The binder covers a surface of the replication terminator protein made of an exposed β-strand, a neighboring helical face rich in hydrophobic side chains, and the adjoining loops. In the starting design, the third strand of this 67-residue minibinder pairs with the target strand through backbone hydrogen bonds, while its helix rests against the helical face. All structures and binding effects described here are computed, and none has been measured.

Target sequence: MGLDIKALARGALEEKFDIEVDKVINNIMDPNTSFKQKRKVTITLEFTPKDEQRDFVDVLVNATSIVAPYGPIKTAIIIGKENGEYAAEEINRGQIPGQTSLEDNDKVIQMNKEAN

Starting binder sequence: DKITITKEHELTLGGKPISVTTKQTIYDDGSIKIKYTFNFPGDDDDDYSDDEEFAEELLDKFLDFLN

A model of the two together, with the target as the first chain:
């Protein structure tokens, strides 16, 4: 084929490719994304003959990427019930063993609408 | 009806394997669709610290592949 694909659409293919590759690279380097998922860049070229079946062919150039999402945030809460009232507290995971945590930010969420 | 031809290639850029899947589909109306998929591996030691140089090298390899 004598068509120069890399010059196609005045270099728009190159530009689209570069944009999508940059997205993938930035996603790979982002520590908040999953390191085990594959990322992809897809280049699509579509050649469609005109209705009259002449020598004219429409060319569509597209580039897309699939990147890894941000990882889920995991935490844990304890839910208890005293005197008919529900309370919830997030488990403090950064505590050093042997340290008193009672003065730390203990958050209790009251969920007592149903108990009243 | 359509005819689909799939080819797989592997490129090595900066010591990292990039697999390329090429799908060419020829449709009954004479339309042709060519799809190139570049797969970036997701392993524990992904390091693309020179991302602009890597992207430029990948583009050069891609354009050579097309020609």
């Amino acid at each position: 084929m004598g068509l120069d694909i890399k010059a196609l659409a005045r270099g728009a293919l190159e530009e689209k490719f570069d944009i999508e590759v940059d997205k993938v690279i930035n996603n790979i380097m982002d520590p908040n994304t999953s390191f085990k998922q594959k990322r992809k860049v897809t280049i699509t070229l579509e050649f469609t003959p005109k209705d009259e079946q002449r020598d004219f062919v429409d060319v569509l150039v597209n580039a897309t990427s699939i990147v890894a999402p941000y990882g889920p945030i995991k935490t844990a809460i304890i839910i208890g019930k005293e005197n008919g009232e529900y309370a919830a507290e997030e488990i403090n995971r950064g505590q050093i063993p042997g340290q008193t945590s009672l003065e730390d930010n203990d958050k209790v969420i009251q969920m007592n609408k149903e108990a009243n | 009806d359509k005819i689909t031809i799939t080819k797989e290639h592997e490129l090595t850029l900066g010591g990292k394997p990039i697999s390329v899947t090429t799908k060419q589909t020829i449709y009954d109306d004479g339309s042709i669709k060519i799809k190139y998929t570049f797969n970036f591996p997701g392993d524990d030691d992904d390091d693309y610290s020179d991302d602009e140089e890597f992207a430029e090298e990948l583009l050069d390899k891609f354009l050579d592949f097309l020609n």

Each round mutates the reference, meaning the best design so far, and is compared with it. Target residues are always labelled as such; all others belong to the binder.

## Round 1: Position 59

Leu59 to Phe makes predicted binding stronger. The leucine, on the binder helix, lies against target Glu14 and Phe17; phenylalanine keeps both and also reaches target Lys6. The larger ring plausibly covers this patch more fully, although contacts also shift elsewhere, including a new hydrogen bond from Thr37 to target Thr42. The variant becomes the reference.

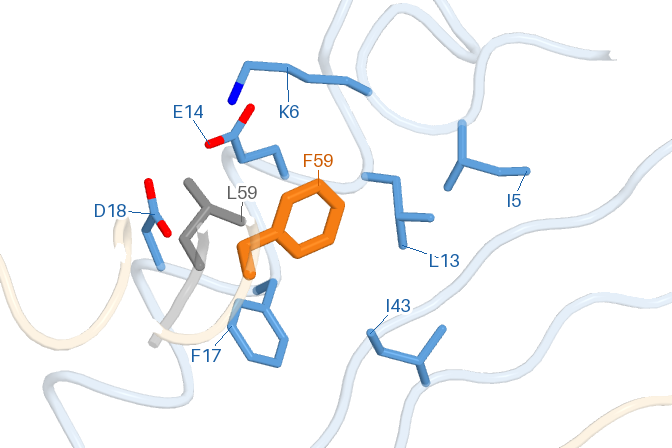
Leu59 to Phe, with the old side chain in gray, the new one in orange, and target residues including Lys6, Glu14 and Phe17 in blue. In every panel, a dashed line is a polar contact in that particular model; the discussion ignores those that don't recur across predictions.

## Round 2: Positions 31 and 60

Ser31 to Val and Asp60 to Gly leave predicted affinity about the same. On the pairing strand, valine meets target Glu46 and Thr48, where serine made only glancing contact. On the helix, glycine removes a salt bridge to target Lys6, but also a like charge near target Glu14. These gains and losses may cancel, and neither mutation is kept.

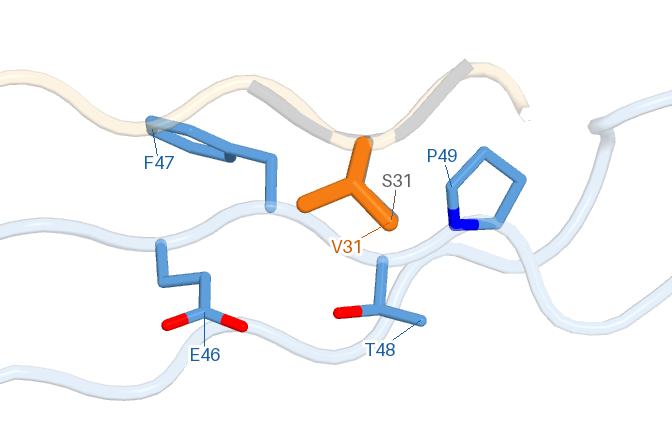
Ser31 to Val beside target Glu46, Phe47, Thr48 and Pro49.

## Round 3: Positions 34 and 43

With Ile34 to Leu and Asp43 to Ala, predicted affinity rises. Leu34 retains the backbone hydrogen bond to target Leu45 and adds side-chain contact with target Leu45 and Phe47. In the loop after the strand, Asp43 only grazed target Phe35, whereas alanine sits against it and forms a backbone hydrogen bond. Both changes seem suited to nonpolar neighbors, but their contributions cannot be separated. Both enter the reference.

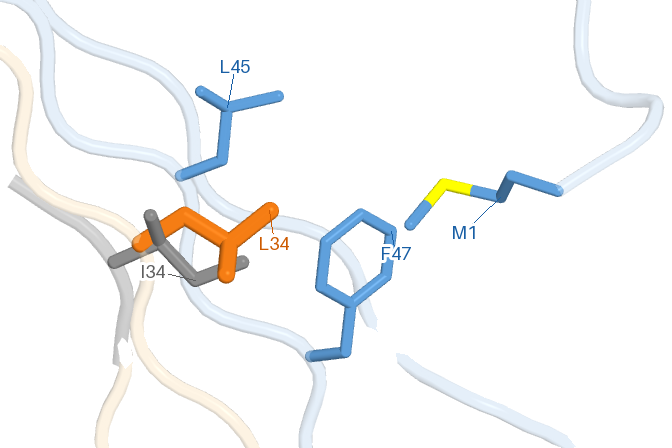
Ile34 to Leu with target Met1, Leu45 and Phe47.

## Round 4: Position 32

Ile32 to Leu has no appreciable predicted effect. Either residue makes the strand's backbone hydrogen bond to target Phe47, and leucine also leans against that residue. The extra contact brings no evident benefit, so Ile32 stays.

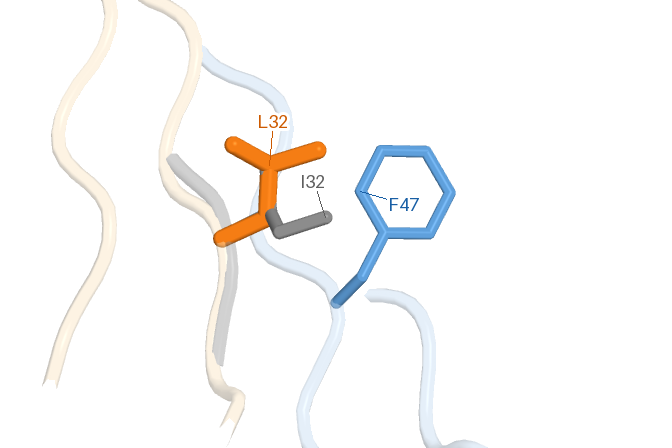
Ile32 to Leu next to target Phe47.

## Round 5: Positions 34, 39 and 55

The combination of Leu34 to Lys, Asn39 to Val and Ala55 to Arg outperforms the reference in silico. On the helix, Ala55 touched target Asp18 and Val21; arginine instead forms a salt bridge with target Asp22 and lies along target Ile25. Val39, whose branched side chain suits a strand, adds target Lys38 to the existing contact with target Lys40. Lys34 keeps the backbone bond to target Leu45 and contact with target Phe47, but gives up packing against the former.

The salt bridge is an attractive explanation, though no variant isolates it. All three mutations are carried forward.

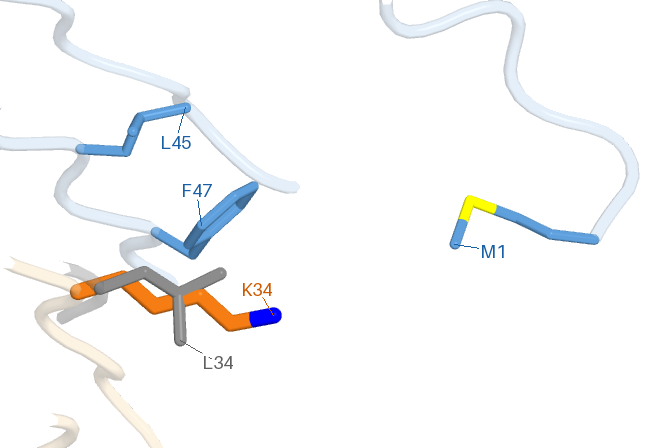
Leu34 to Lys with target Met1, Leu45 and Phe47.

## Round 6: Positions 36, 41 and 46

After Tyr36 to Phe, Pro41 to Asp and Asp46 to His, computed binding holds level. Phe36 preserves the strand pairing and the contact with target Leu45, and adds packing against target Ile43. Neither new loop residue engages the target steadily, and the hydrogen bond from Thr37 to target Thr42 is lost. The reference is unchanged.

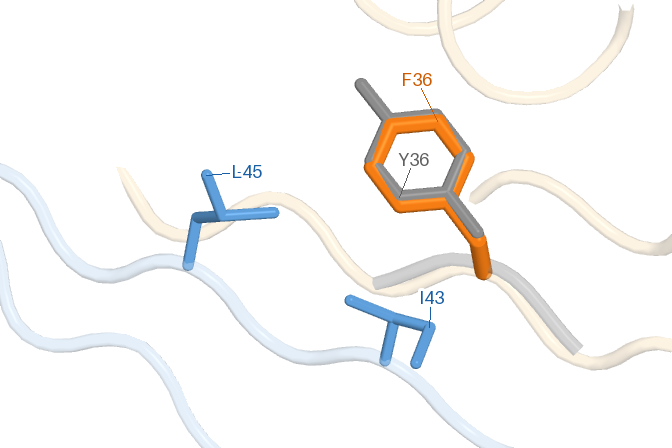
Tyr36 to Phe near target Ile43 and Leu45.

## Round 7: Position 35

Lys35 to Glu performs much like the reference in silico. This strand side chain shifts from target Thr42 to target Thr44. Neither version forms a salt bridge with the target, which may be why reversing the charge matters little. Lys35 is retained.

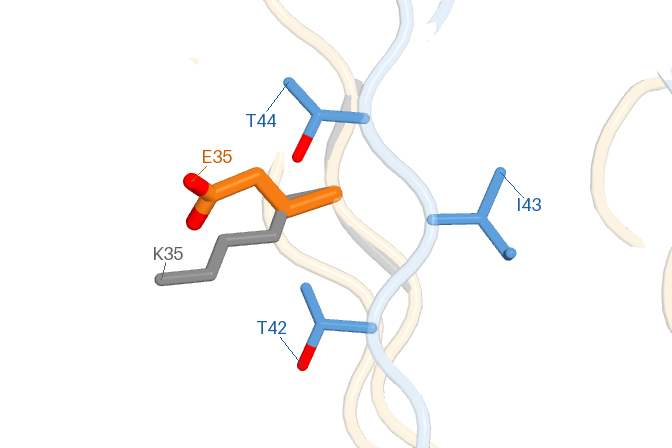
Lys35 to Glu alongside target Thr42, Ile43 and Thr44.

## Round 8: Positions 32 and 36

For Ile32 to Met with Tyr36 to Ile, the predicted effect is neutral. Methionine reproduces the contacts of isoleucine with target Phe47. Ile36 loses touch with target Leu45 but keeps its backbone bond to target Ile43, which Phe38 now also contacts. Intact strand pairing may account for the tolerance. Neither mutation is adopted.

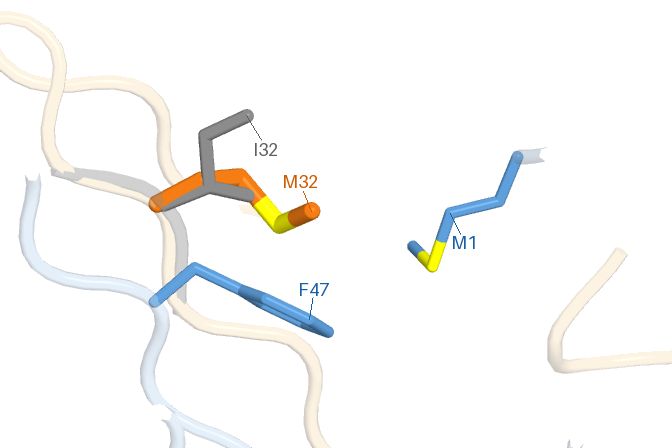
Ile32 to Met with target Met1 and Phe47.

## Round 9: Positions 31, 38 and 46

With Ser31 to Thr, Phe38 to Leu and Asp46 to His, computed binding goes down. Thr31 gains contact with target Glu46, and His46 stays out of the interface. Leu38 keeps the strand's backbone bond to target Val41 and reaches target Phe17. Along the same strand, however, Ile32 and Lys34 lose packing against target Phe47, as does Tyr36 against target Leu45. This round alone cannot identify the responsible mutation, and the reference stands.

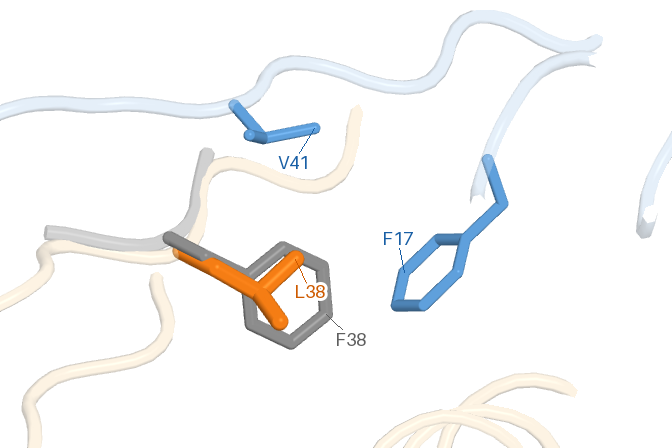
Phe38 to Leu near target Phe17 and Val41.

## Round 10: Positions 40, 43 and 44

Phe40 to Ala, Ala43 to Glu and Asp44 to Asn together make predicted binding weaker. Phe40 spans the target's helix and strand, contacting target Val24, Arg39, Lys40 and Val41; alanine retains only the backbone bond to target Arg39. Glu43 loses the hydrogen bond and close contact with target Phe35, while position 44 remains peripheral.

Removing the ring probably leaves a hydrophobic gap, and the binder helix also loses contacts with target Val21 and Ile25. The loop mutations may share the blame. All three are discarded.

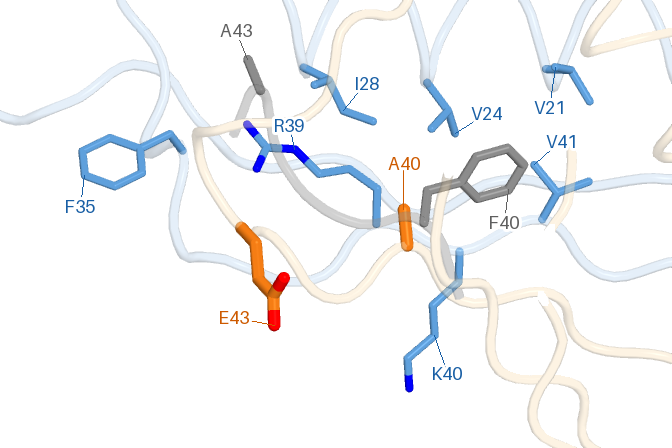
Phe40 to Ala and Ala43 to Glu among target residues including Val24, Phe35, Arg39 and Val41.

## Round 11: Position 41

Pro41 to Asp alone leaves computed binding essentially unchanged. Proline only brushed target Ile28 and Lys38, whereas aspartate forms a salt bridge with that lysine. Meanwhile, Ala43 loses its hold on target Phe35, possibly offsetting the gain. The same mutation made no steady contact in round 6, so the bridge may be fragile. Pro41 remains.

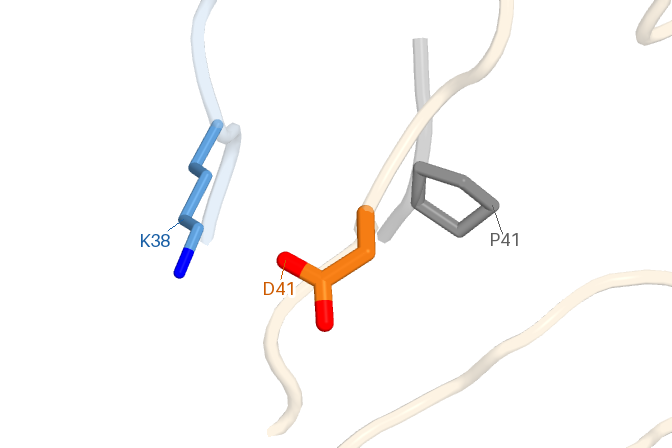
Pro41 to Asp beside target Lys38.

## Round 12: Position 38

Phe38 to Leu on its own underperforms in silico and is not kept. Leucine again preserves the backbone bond to target Val41 and adds contact with target Phe17, so its own contacts do not explain the result. Tyr36, Thr37 and Ala43 lose interactions, but similar losses occur in neutral rounds. The phenylalanine may help support the binder's fold or position its strand. This mutation could be enough to account for round 9.

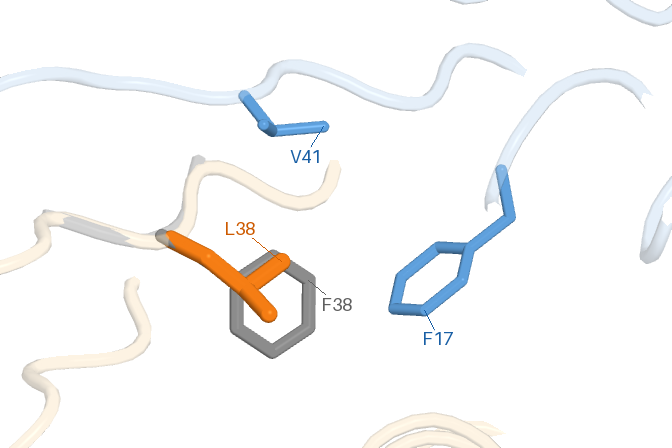
Phe38 to Leu with target Phe17 and Val41.

## Round 13: Position 31

With Ser31 to Thr alone, predicted affinity holds steady. Serine skims target Phe47, Thr48 and Pro49, while threonine rests against target Glu46. As in round 2, added contact at this end of the strand seems to count for little, which further points to Leu38 as the liability in round 9. The reference keeps Ser31.

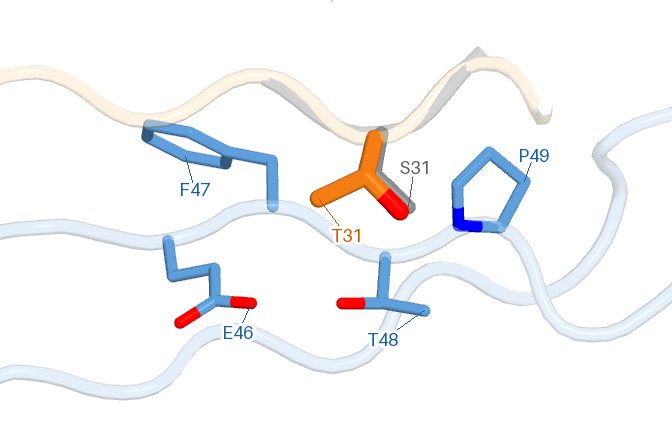
Ser31 to Thr beside target Glu46, Phe47, Thr48 and Pro49.

## Round 14: Position 36

Tyr36 to Phe roughly matches the reference in silico. Both residues bond to the backbone of target Ile43 and lie against target Leu45, suggesting that the tyrosine hydroxyl is dispensable. Tyr36 stays.

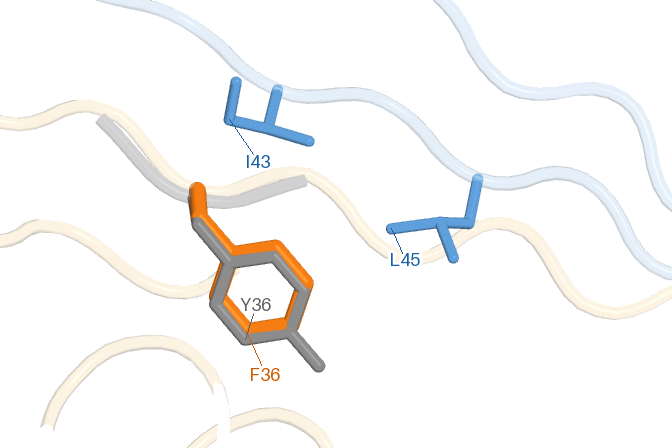
Tyr36 to Phe with target Ile43 and Leu45.

## Round 15: Positions 38, 43 and 54

When Phe38 to Trp, Ala43 to Leu and Phe54 to Pro are combined, predicted affinity falls sharply. Trp38 adds contacts with target Phe17 and Ile43, and Leu43 adds target Ile28. Pro54, however, loses the contact that phenylalanine made with target Ile25, and Asp51 loses that partner too. Proline lacks the amide hydrogen needed for helical hydrogen bonding, so a disturbed helix is a likely cause, although crowding by tryptophan cannot be excluded. The variant is dropped.

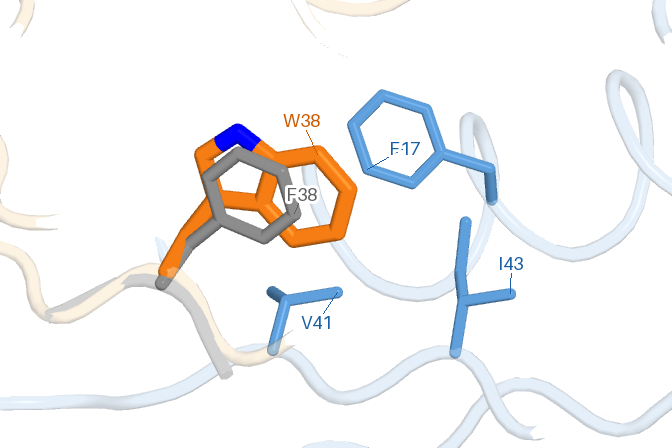
Phe38 to Trp near target Phe17, Val41 and Ile43.

## Round 16: Positions 38 and 58

For Phe38 to Glu with Leu58 to Phe, the predicted effect is strongly negative. The binder cannot be placed reliably on the target, so the new contacts are unknown. In the reference, Phe38 pairs with target Val41, and Leu58 rests against target Phe17 and Val21. Burying a carboxylate in these nonpolar surroundings would probably be costly, and a larger residue at position 58 might add strain. Neither mutation is kept.

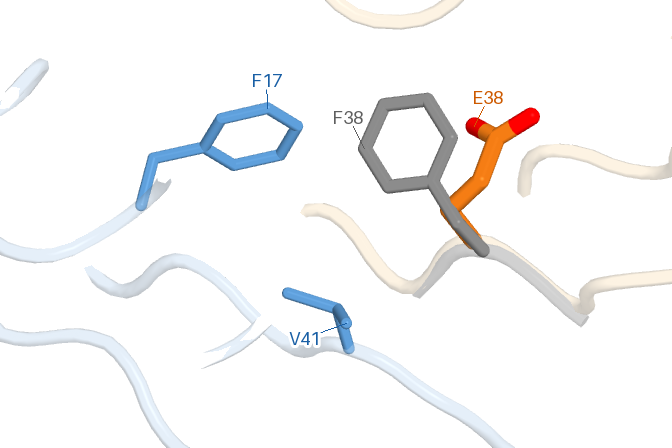
Phe38 to Glu with target Phe17 and Val41.

## Round 17: Positions 41, 42 and 59

Pro41 to Glu, Gly42 to Tyr and Phe59 to Thr give weaker predicted binding. Glu41 forms a salt bridge with target Lys38, while Tyr42 scarcely reaches target Phe35. Thr59 keeps contact with target Glu14 and gains a hydrogen bond to target Asp18, but loses target Phe17. A cost from removing the ring would agree with round 1, though replacing a flexible loop glycine could also contribute. The reference is retained.

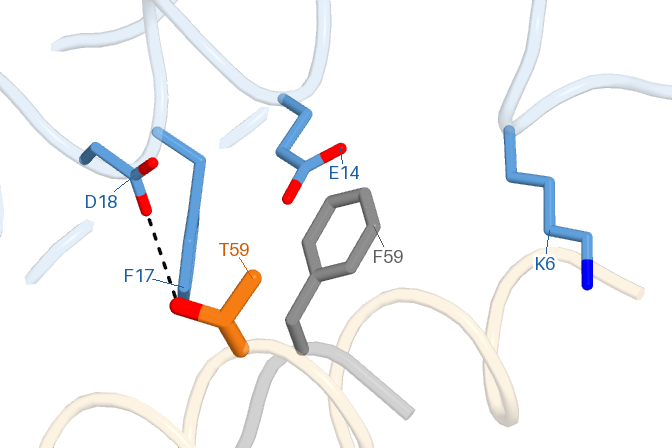
Phe59 to Thr among target Lys6, Glu14, Phe17 and Asp18.

## Round 18: Positions 38, 48 and 59

With Phe38 to Arg, Tyr48 to Leu and Phe59 to Tyr, computed binding goes down steeply. No trustworthy model of the complex emerges, leaving only the former contacts as a guide. Arginine brings a charge to the position paired with target Val41, leucine replaces a loop ring covering target Ile25, Ile28 and Met29, and tyrosine adds a hydroxyl near target Glu14 and Phe17. The parallel with round 16 casts suspicion on charge at position 38 without isolating it. None of these mutations is adopted.

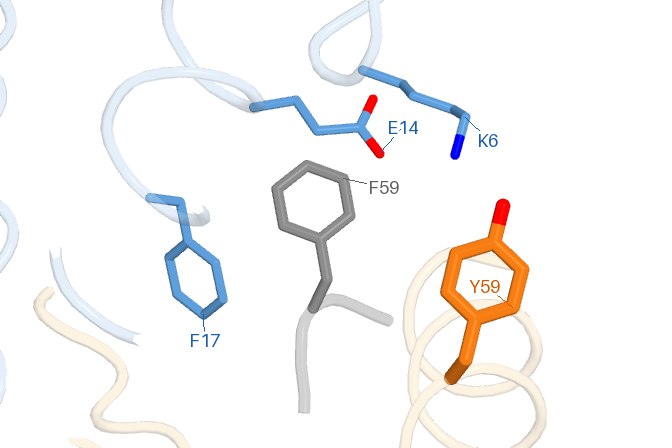
Phe59 to Tyr, with the variant laid onto the earlier design's pose, beside target Lys6, Glu14 and Phe17.

## The resulting design

The best design overall is the one from round 5: DKITITKEHELTLGGKPISVTTKQTIYDDGSIKKKYTFVFPGADDDDYSDDEEFREELFDKFLDFLN

It differs from the start by Ile34 to Lys, Asn39 to Val, Asp43 to Ala, Ala55 to Arg and Leu59 to Phe. Its predicted binding is far stronger than that of the starting design, and its interface is modelled with confidence.

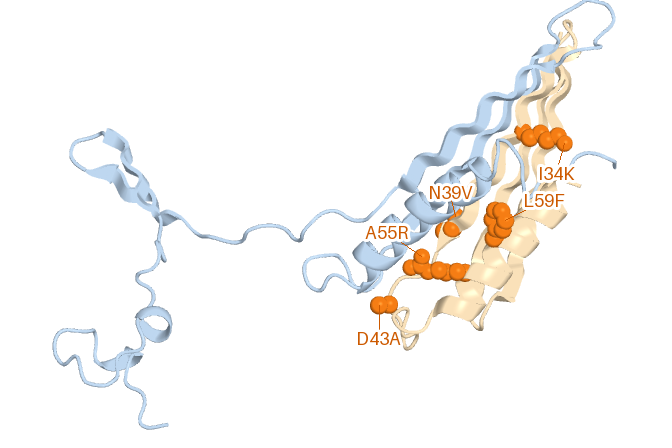
The whole final complex, with the target in pale blue, the binder in pale orange, and side chains that differ from the start as orange spheres.

## What the predictions favor

The predictions favor a binder strand, here positions 32 to 40, that pairs with the target backbone from Arg39 to Phe47. Phenylalanine is preferred at position 38 and probably at 40, where it bridges the target's strand and helix. Lys34, Val39 and a small, uncharged Ala43 beside target Phe35 belong to favorable combinations. Positions 31, 32, 35, 36 and 41 accept some substitutions without predicted gain, even when contacts are added.

Over the target's helical face, the favored design places hydrophobic side chains at Tyr48, Phe54, Leu58, Phe59 and Phe62. The clearest single gain is phenylalanine at 59, against target Phe17, while arginine at 55 plausibly complements target Asp22. The predictions disfavor leucine at 38 and, on the less direct evidence of combined mutations, a charge at 38, proline within the helix, and small side chains in place of the rings at 40 and 59.